Student: A tyrosine on one of the target's helices meets the backbone of a proline-rich binder loop. The target is an ArsR family transcriptional regulator from Nitrososphaeria, and the binder is a nanobody, numbered sequentially along its chain.

The target sequence is MLIINNNELKQNILTALADKEMLKILNLSMYNSKSVNDLIRESDISYTTVYRKIKWLLDKELLVIDKINLSPEGKKFTTFRSVLRSIVIRYKQNEIIVEAEKNVDLIGKIGGHFFSIHNTM

The starting nanobody is QVQLQESGGGLVQAGGSLRLSCAASGSDENLDAMTWYRQAPGKQREWVATMFEEMPPPYASSVEGRFTLSRDNAKNTVYLQMNSLKPEDTAVYYCNLLTESGSYWGQGTQVTVSS

Co-folded model of the target and the binder:
Amino acid sequence: MLIINNNELKQNILTALADKEMLKILNLSMYNSKSVNDLIRESDISYTTVYRKIKWLLDKELLVIDKINLSPEGKKFTTFRSVLRSIVIRYKQNEIIVEAEKNVDLIGKIGGHFFSIHNTM
Amino acid sequence: QVQLQESGGGLVQAGGSLRLSCAASGSDENLDAMTWYRQAPGKQREWVATMFEEMPPPYASSVEGRFTLSRDNAKNTVYLQMNSLKPEDTAVYYCNLLTESGSYWGQGTQVTVSS
Repeated sequence: MLIINNNELKQNILTALADKEMLKILNLSMYNSKSVNDLIRESDISYTTVYRKIKWLLDKELLVIDKINLSPEGKKFTTFRSVLRSIVIRYKQNEIIVEAEKNVDLIGKIGGHFFSIHNTM
Repeated sequence: QVQLQESGGGLVQAGGSLRLSCAASGSDENLDAMTWYRQAPGKQREWVATMFEEMPPPYASSVEGRFTLSRDNAKNTVYLQMNSLKPEDTAVYYCNLLTESGSYWGQGTQVTVSS
């Protein structure tokens, strides 16, 4: 568990947890890569709302693009993962403390790609 | 074997426009998962916009309404039209193509917006 010290990130985590639909999207995608269609089907949230919430979560870097997948018909589609799992909020003495666990399997995929760009020789 | 070539960066005054291009070669890959990122000096990379087949392209809130994605499948190229540029948009802009075998990055193109 890591303490989230960045005020902007802390604010965004709190906003996402307070939003019923964002929380559902994050929960569904914490351990499994989910497409837009998966999220609509599994959450009972409309396409329009899922699109808006995914956009916000991508912008705040609470959701990432994880994989390209192939349907049985051979069509490629994108799936997403939550960046965080296991979030603990403590409120005490007018202070909010946010602790979170990162999805470490995502860090390897994303971090490796950045390293390759910066290490081109 | 995918190679990405970014172009269209440069120096521009605030309020100006640039069009970035990301051309993919060496593959017949679909451009549906091509993403623009940017990194300003001393900052972490930030997501800008993603080309999706399944939904309209989403944009970061900092650029929405000013930046527009488009594509030319015949040229295997994605474009980022950047209007009403601000000094805060100054960064190296990278394109990324996510494929089944992994992801590919371009070399980056510098965008500098002067006040």

What surrounds that tyrosine?

Tutor: All the structures and shifts in binding here are computed, with no measurement to confirm them. The target's Tyr51 hydrogen-bonds to the backbone of Pro56 and Pro57 in the binder's CDR2. Binder Phe52 lies against Ile65, Thr78 and Phe80 on the target's strands, while CDR3 reaches target Ile68. From the framework, Ser61 hydrogen-bonds to target Asp59, and Glu64 forms a salt bridge with target Lys55.

Student: The first round is T99I, in CDR3. How does it fare?

Tutor: It ranks lower than the start, which remains the running best. Threonine and isoleucine both just graze the target's Ile68, so the greasier side chain gains no packing. The contacts don't explain the drop.

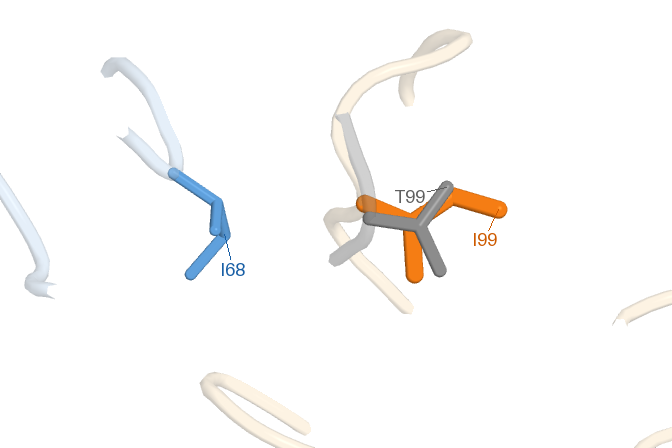
T99I beside target Ile68, with the old side chain gray, the new one orange and target residues blue. Each close-up shows one of several predicted models, with close polar atoms joined by dashes; the description keeps to bonds found in a majority of the models.

Student: What about L98Y/S103Q, both in CDR3?

Tutor: That pair ranks far lower. Binder Leu98 rests on target Lys67 and Ile68, whereas Ser103 has no lasting contact. The variant cannot be placed reliably on the target. Tyrosine may be too bulky there, but either mutation could be responsible.

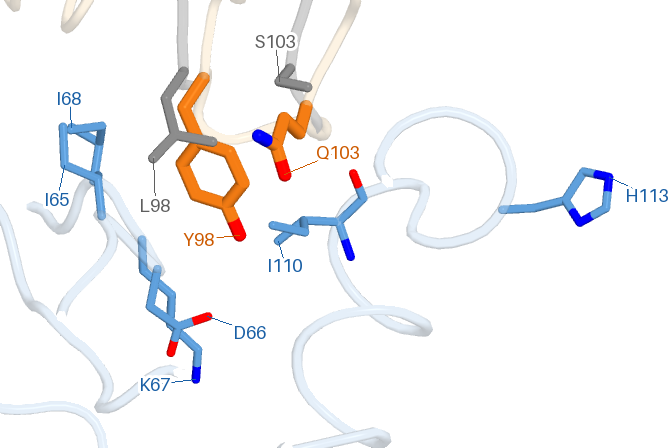
L98Y/S103Q near target Ile65, Asp66, Lys67, Ile68, Ile110 and His113.

Student: And T50N, in CDR2?

Tutor: It ranks far lower. Binder Thr50 sits against target Ile65, and with asparagine no dependable binding position emerges. A polar amide plausibly makes a poor neighbor for that hydrocarbon side chain.

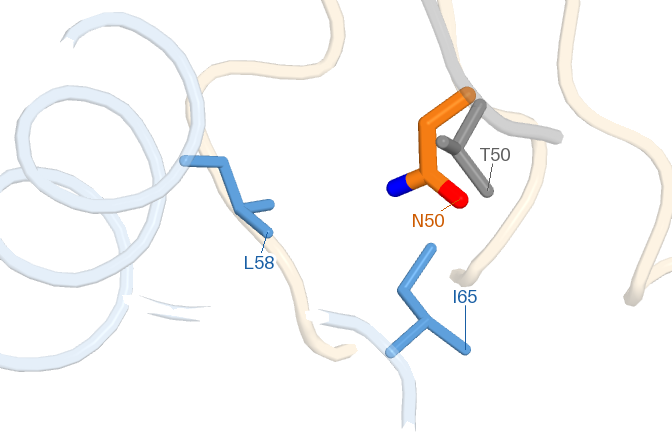
T50N laid onto the earlier design's pose, with target Leu58 and Ile65.

Student: How does T50L compare?

Tutor: Leucine also ranks far below the running best, and its complex is just as uncertain. Polarity alone therefore can't explain both results. Asparagine and leucine are both larger than threonine and branch farther from the backbone, which suggests that the space beside target Ile65 needs a compact shape.

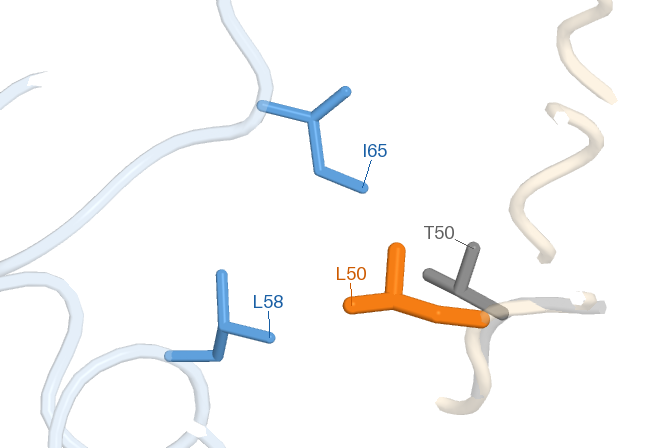
T50L laid onto the earlier design's pose, with target Leu58 and Ile65.

Student: What does P56W do, farther along CDR2?

Tutor: The design ranks far lower. Binder Pro56 both packs against target Tyr51 and hydrogen-bonds to it through the backbone, while the tryptophan variant has no trustworthy pose. Proline restricts backbone rotation, so a large, freer residue may undo the shape that presents this loop.

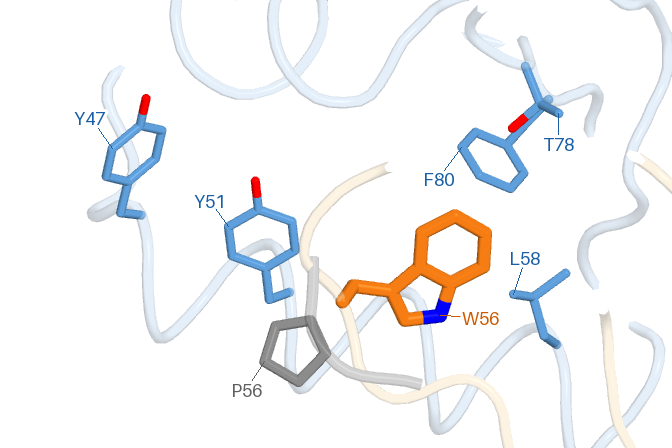
P56W among target Tyr47, Tyr51, Leu58, Thr78 and Phe80.

Student: Then Y59Q, at the end of that loop?

Tutor: It ranks lower. Binder Tyr59 only brushes target Lys55, yet glutamine leaves the binding position in doubt. So faint a contact explains little, though the ring may support the nanobody's own structure.

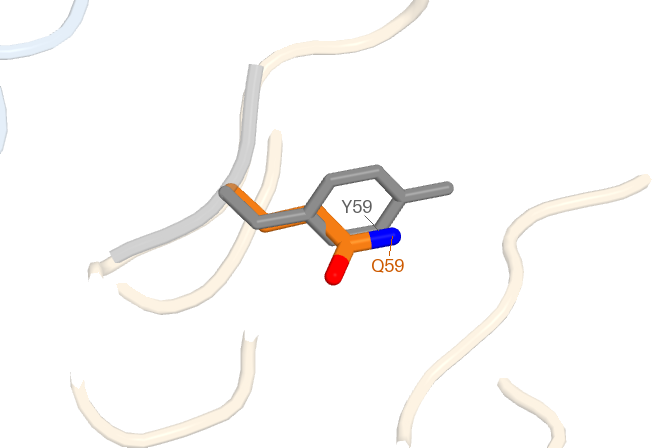
Y59Q, with no target residue close enough to be drawn.

Student: How does E54D, also in CDR2, turn out?

Tutor: It ranks higher and becomes the running best. Binder Glu54 lies against target Phe77 and hydrogen-bonds to the backbone of Thr78, whereas Asp54 only skims target Lys76 and Phe77. Meanwhile, binder Met55 gains contact with target Phe80. The shorter acid may let the loop settle differently, but its own contacts don't account for the gain.

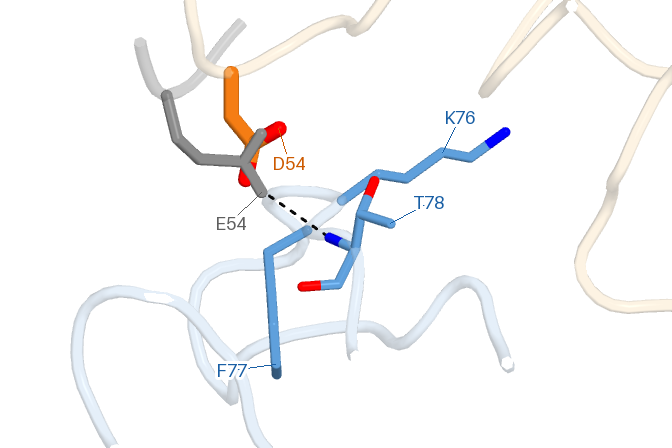
E54D beside target Lys76, Phe77 and Thr78.

Student: With Asp54 in place, what comes of T35S in CDR1?

Tutor: This one ranks lower. Both side chains make only glancing contact with target Ile65. Serine lacks threonine's methyl group, which might matter for local packing, though the contacts show no difference.

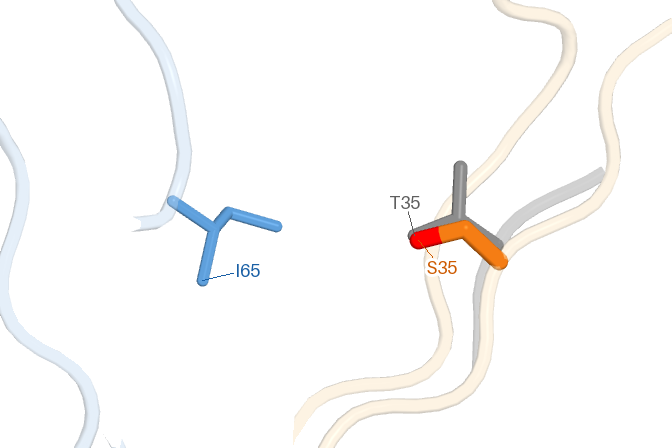
T35S near target Ile65.

Student: And P57K, back in CDR2?

Tutor: Lysine there ranks far lower. The backbone of binder Pro57 hydrogen-bonds to target Tyr51, and the variant has no reliably modelled placement. Lysine has a backbone carbonyl too, so proline's contribution is probably to hold that group in position.

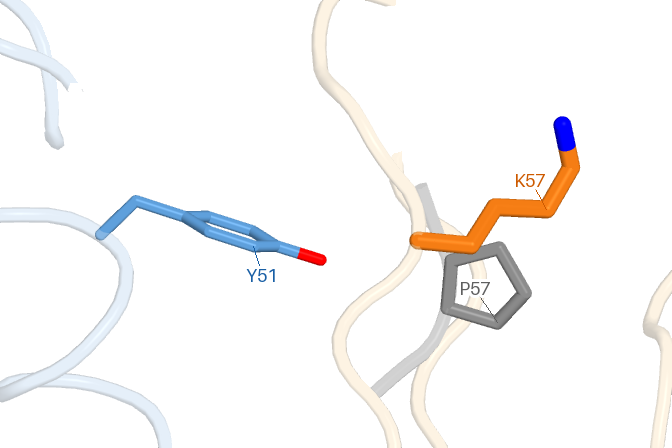
P57K next to target Tyr51.

Student: What happens with E53V/E100V, in CDR2 and CDR3?

Tutor: Together they rank higher, and both join the running best. Binder Glu53 has no consistent contact, but Val53 packs against target Lys76, presumably along its hydrocarbon stem. Val100 keeps Glu100's contact with target Ile68 and gives up Leu70.

Elsewhere, binder Asp54 gains a hydrogen bond to target Thr78, binder Gln44 meets target His118, and binder Pro57 loses its bond to Tyr51. Trading charges for small nonpolar groups may suit these strands, but neither valine can be credited alone.

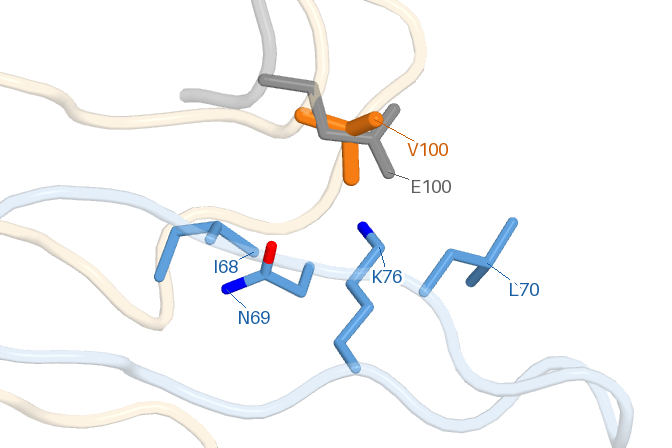
E100V with target Ile68, Asn69, Leu70 and Lys76.

Student: Where does D54A/L98M land?

Tutor: It ranks far below the running best. Binder Asp54 by now touches target Phe77 and hydrogen-bonds to both the backbone and side chain of Thr78. Alanine loses all that and merely grazes target Tyr47. In CDR3, Met98 keeps target Ile68 but swaps Lys67 for Ile65. The lost hydrogen bonds are a likely cost, although methionine may contribute.

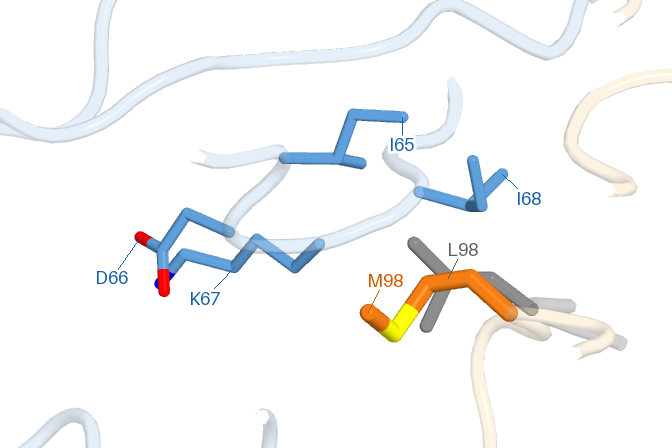
L98M beside target Ile65, Asp66, Lys67 and Ile68.

Student: What about P58M, in CDR2?

Tutor: It ranks higher, and Met58 is carried forward. In the preceding design, binder Pro58 touches only target Lys55, while methionine reaches Tyr51, Ile54 and Lys55. Its long, flexible side chain seems to fit the nonpolar surface along this helix. Binder Pro57 also regains its bond to Tyr51 and Asp54 packs against target Thr78, though binder Ala33 leaves target Ile68.

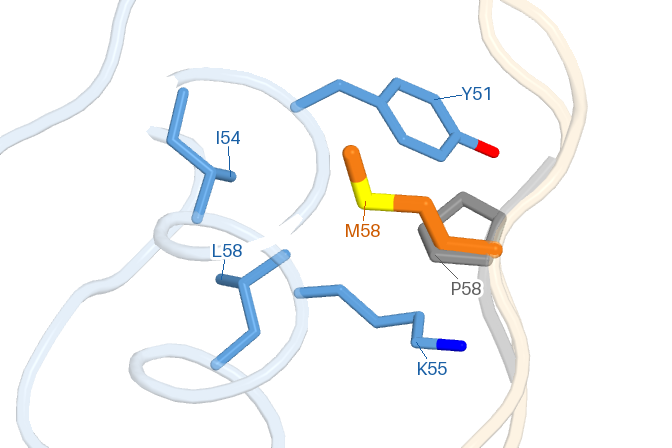
P58M against target Tyr51, Ile54, Lys55 and Leu58.

Student: How about L31D/T99N, in CDR1 and CDR3?

Tutor: The pair ranks about level with the running best and is not kept. Binder Leu31 has no stable contact, and Asp31 only just reaches target Lys76. Asn99 brushes target Ile68 as threonine does. Binder Val53 and Val100 pick up target Ile68 and Leu70 respectively, while binder Asp32 loses its packing on Ile68 and Lys76. These shifts may cancel out.

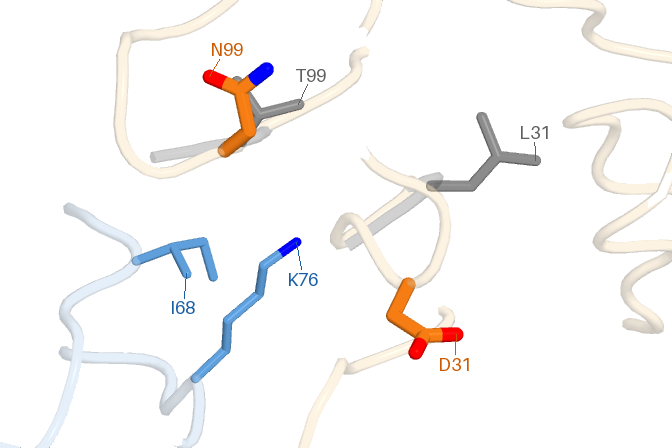
L31D/T99N with target Ile68 and Lys76.

Student: And D32W/M58F, in CDR1 and CDR2?

Tutor: That combination ranks far lower. Binder Asp32 lies against target Ile68 and forms a salt bridge with Lys76, but tryptophan holds no contact. Phe58 keeps target Tyr51 and Lys55, exchanging Ile54 for Leu58. Binder Ala33 returns to Ile68, yet Pro56 and Pro57 both lose their backbone bonds to Tyr51. The missing charge pair, a loop displaced by the rigid ring, or both could explain the fall.

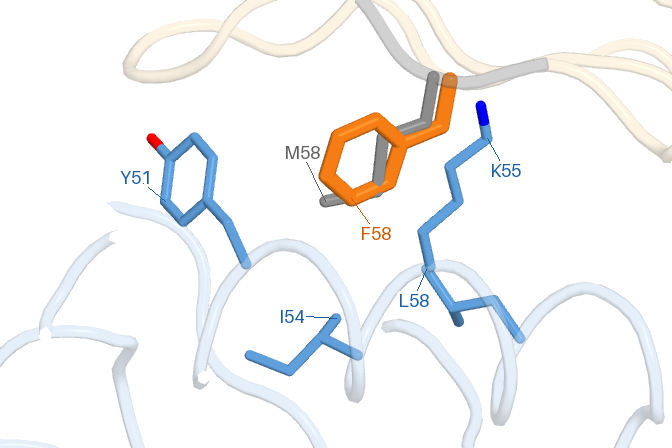
M58F with target Tyr51, Ile54, Lys55 and Leu58.

Student: What is the result for D54V/Y59F, both in CDR2?

Tutor: It ranks lower. Binder Val54 gives up aspartate's packing and hydrogen bonds at target Phe77 and Thr78, and just skims Lys76. Phe59, like tyrosine, hardly meets target Lys55. Binder Val53 also leaves Lys76 and Phe77, although Val100 gains target Leu70. As with alanine, this hints that position 54 prefers a polar side chain, but neither mutation appears alone.

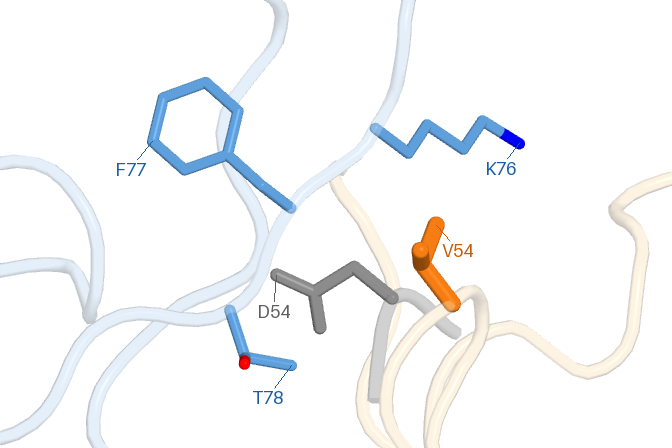
D54V beside target Lys76, Phe77 and Thr78.

Student: And F52L/L98F, in CDR2 and CDR3?

Tutor: The exchange ranks lower. Binder Leu52 keeps target Ile65 and Thr78 but loses phenylalanine's contact with Phe80. Phe98 keeps target Ile65 and Ile68, trading Lys67 for Asp66. Binder Thr50 and Asp54 also lose their packing on Ile65 and Thr78, and Ser61 loses its backbone bond to target Asp59. The interface seems to shift as a whole, and the two mutations' effects can't be separated.

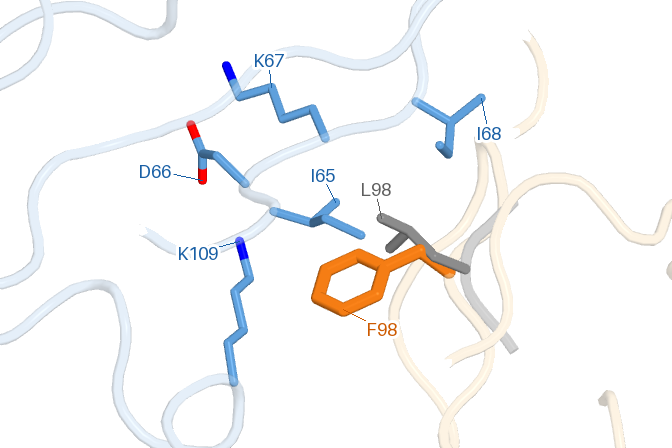
L98F near target Ile65, Asp66, Lys67, Ile68 and Lys109.

Student: Which design comes out on top?

Tutor: The one carrying E53V/E54D/P58M/E100V. It ranks far higher than the start, and its interface is predicted with confidence.

Its sequence is QVQLQESGGGLVQAGGSLRLSCAASGSDENLDAMTWYRQAPGKQREWVATMFVDMPPMYASSVEGRFTLSRDNAKNTVYLQMNSLKPEDTAVYYCNLLTVSGSYWGQGTQVTVSS

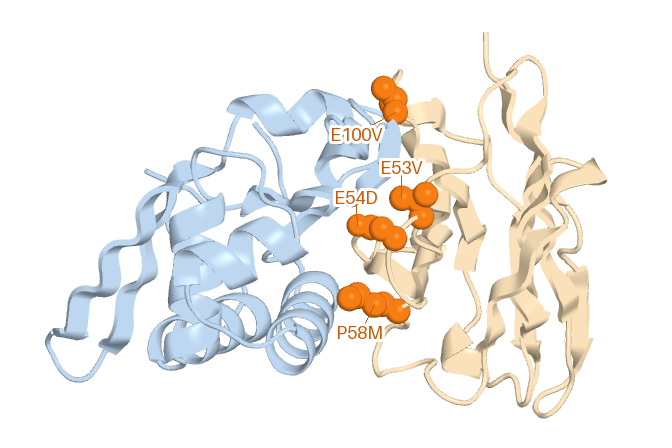
The final complex, with the target pale blue, the binder pale orange and side chains that differ from the start as orange spheres.

Student: So what does this target want from a binder?

Tutor: The predictions favor a CDR2 that spans the helix and strands. On the helix side, that means binder Pro56 and Pro57 presenting their backbone to target Tyr51, with flexible, nonpolar Met58 reaching Ile54 and Lys55. On the strands, they favor compact Thr50 against target Ile65 and a short acid, Asp54, at Thr78.

Support for aromatic Phe52 by target Phe80, Leu98 and Val100 on Ile68, and Val53 and acidic Asp32 at Lys76 is less direct, since those positions change only in pairs. Binder Met55 against target Val36 and Phe80 persists but is never varied, as do the framework contacts of Trp47, Ser61 and Glu64 with target Leu58, Asp59 and Lys55.

The predictions argue against enlarging binder position 50, replacing Pro56 or Pro57 and, more tentatively, putting a nonpolar residue at 54 or a ring at 98. Even binder Thr35, Tyr59 and Thr99, which scarcely touch the target, call for care, since changing any one alone lowers the predicted rank.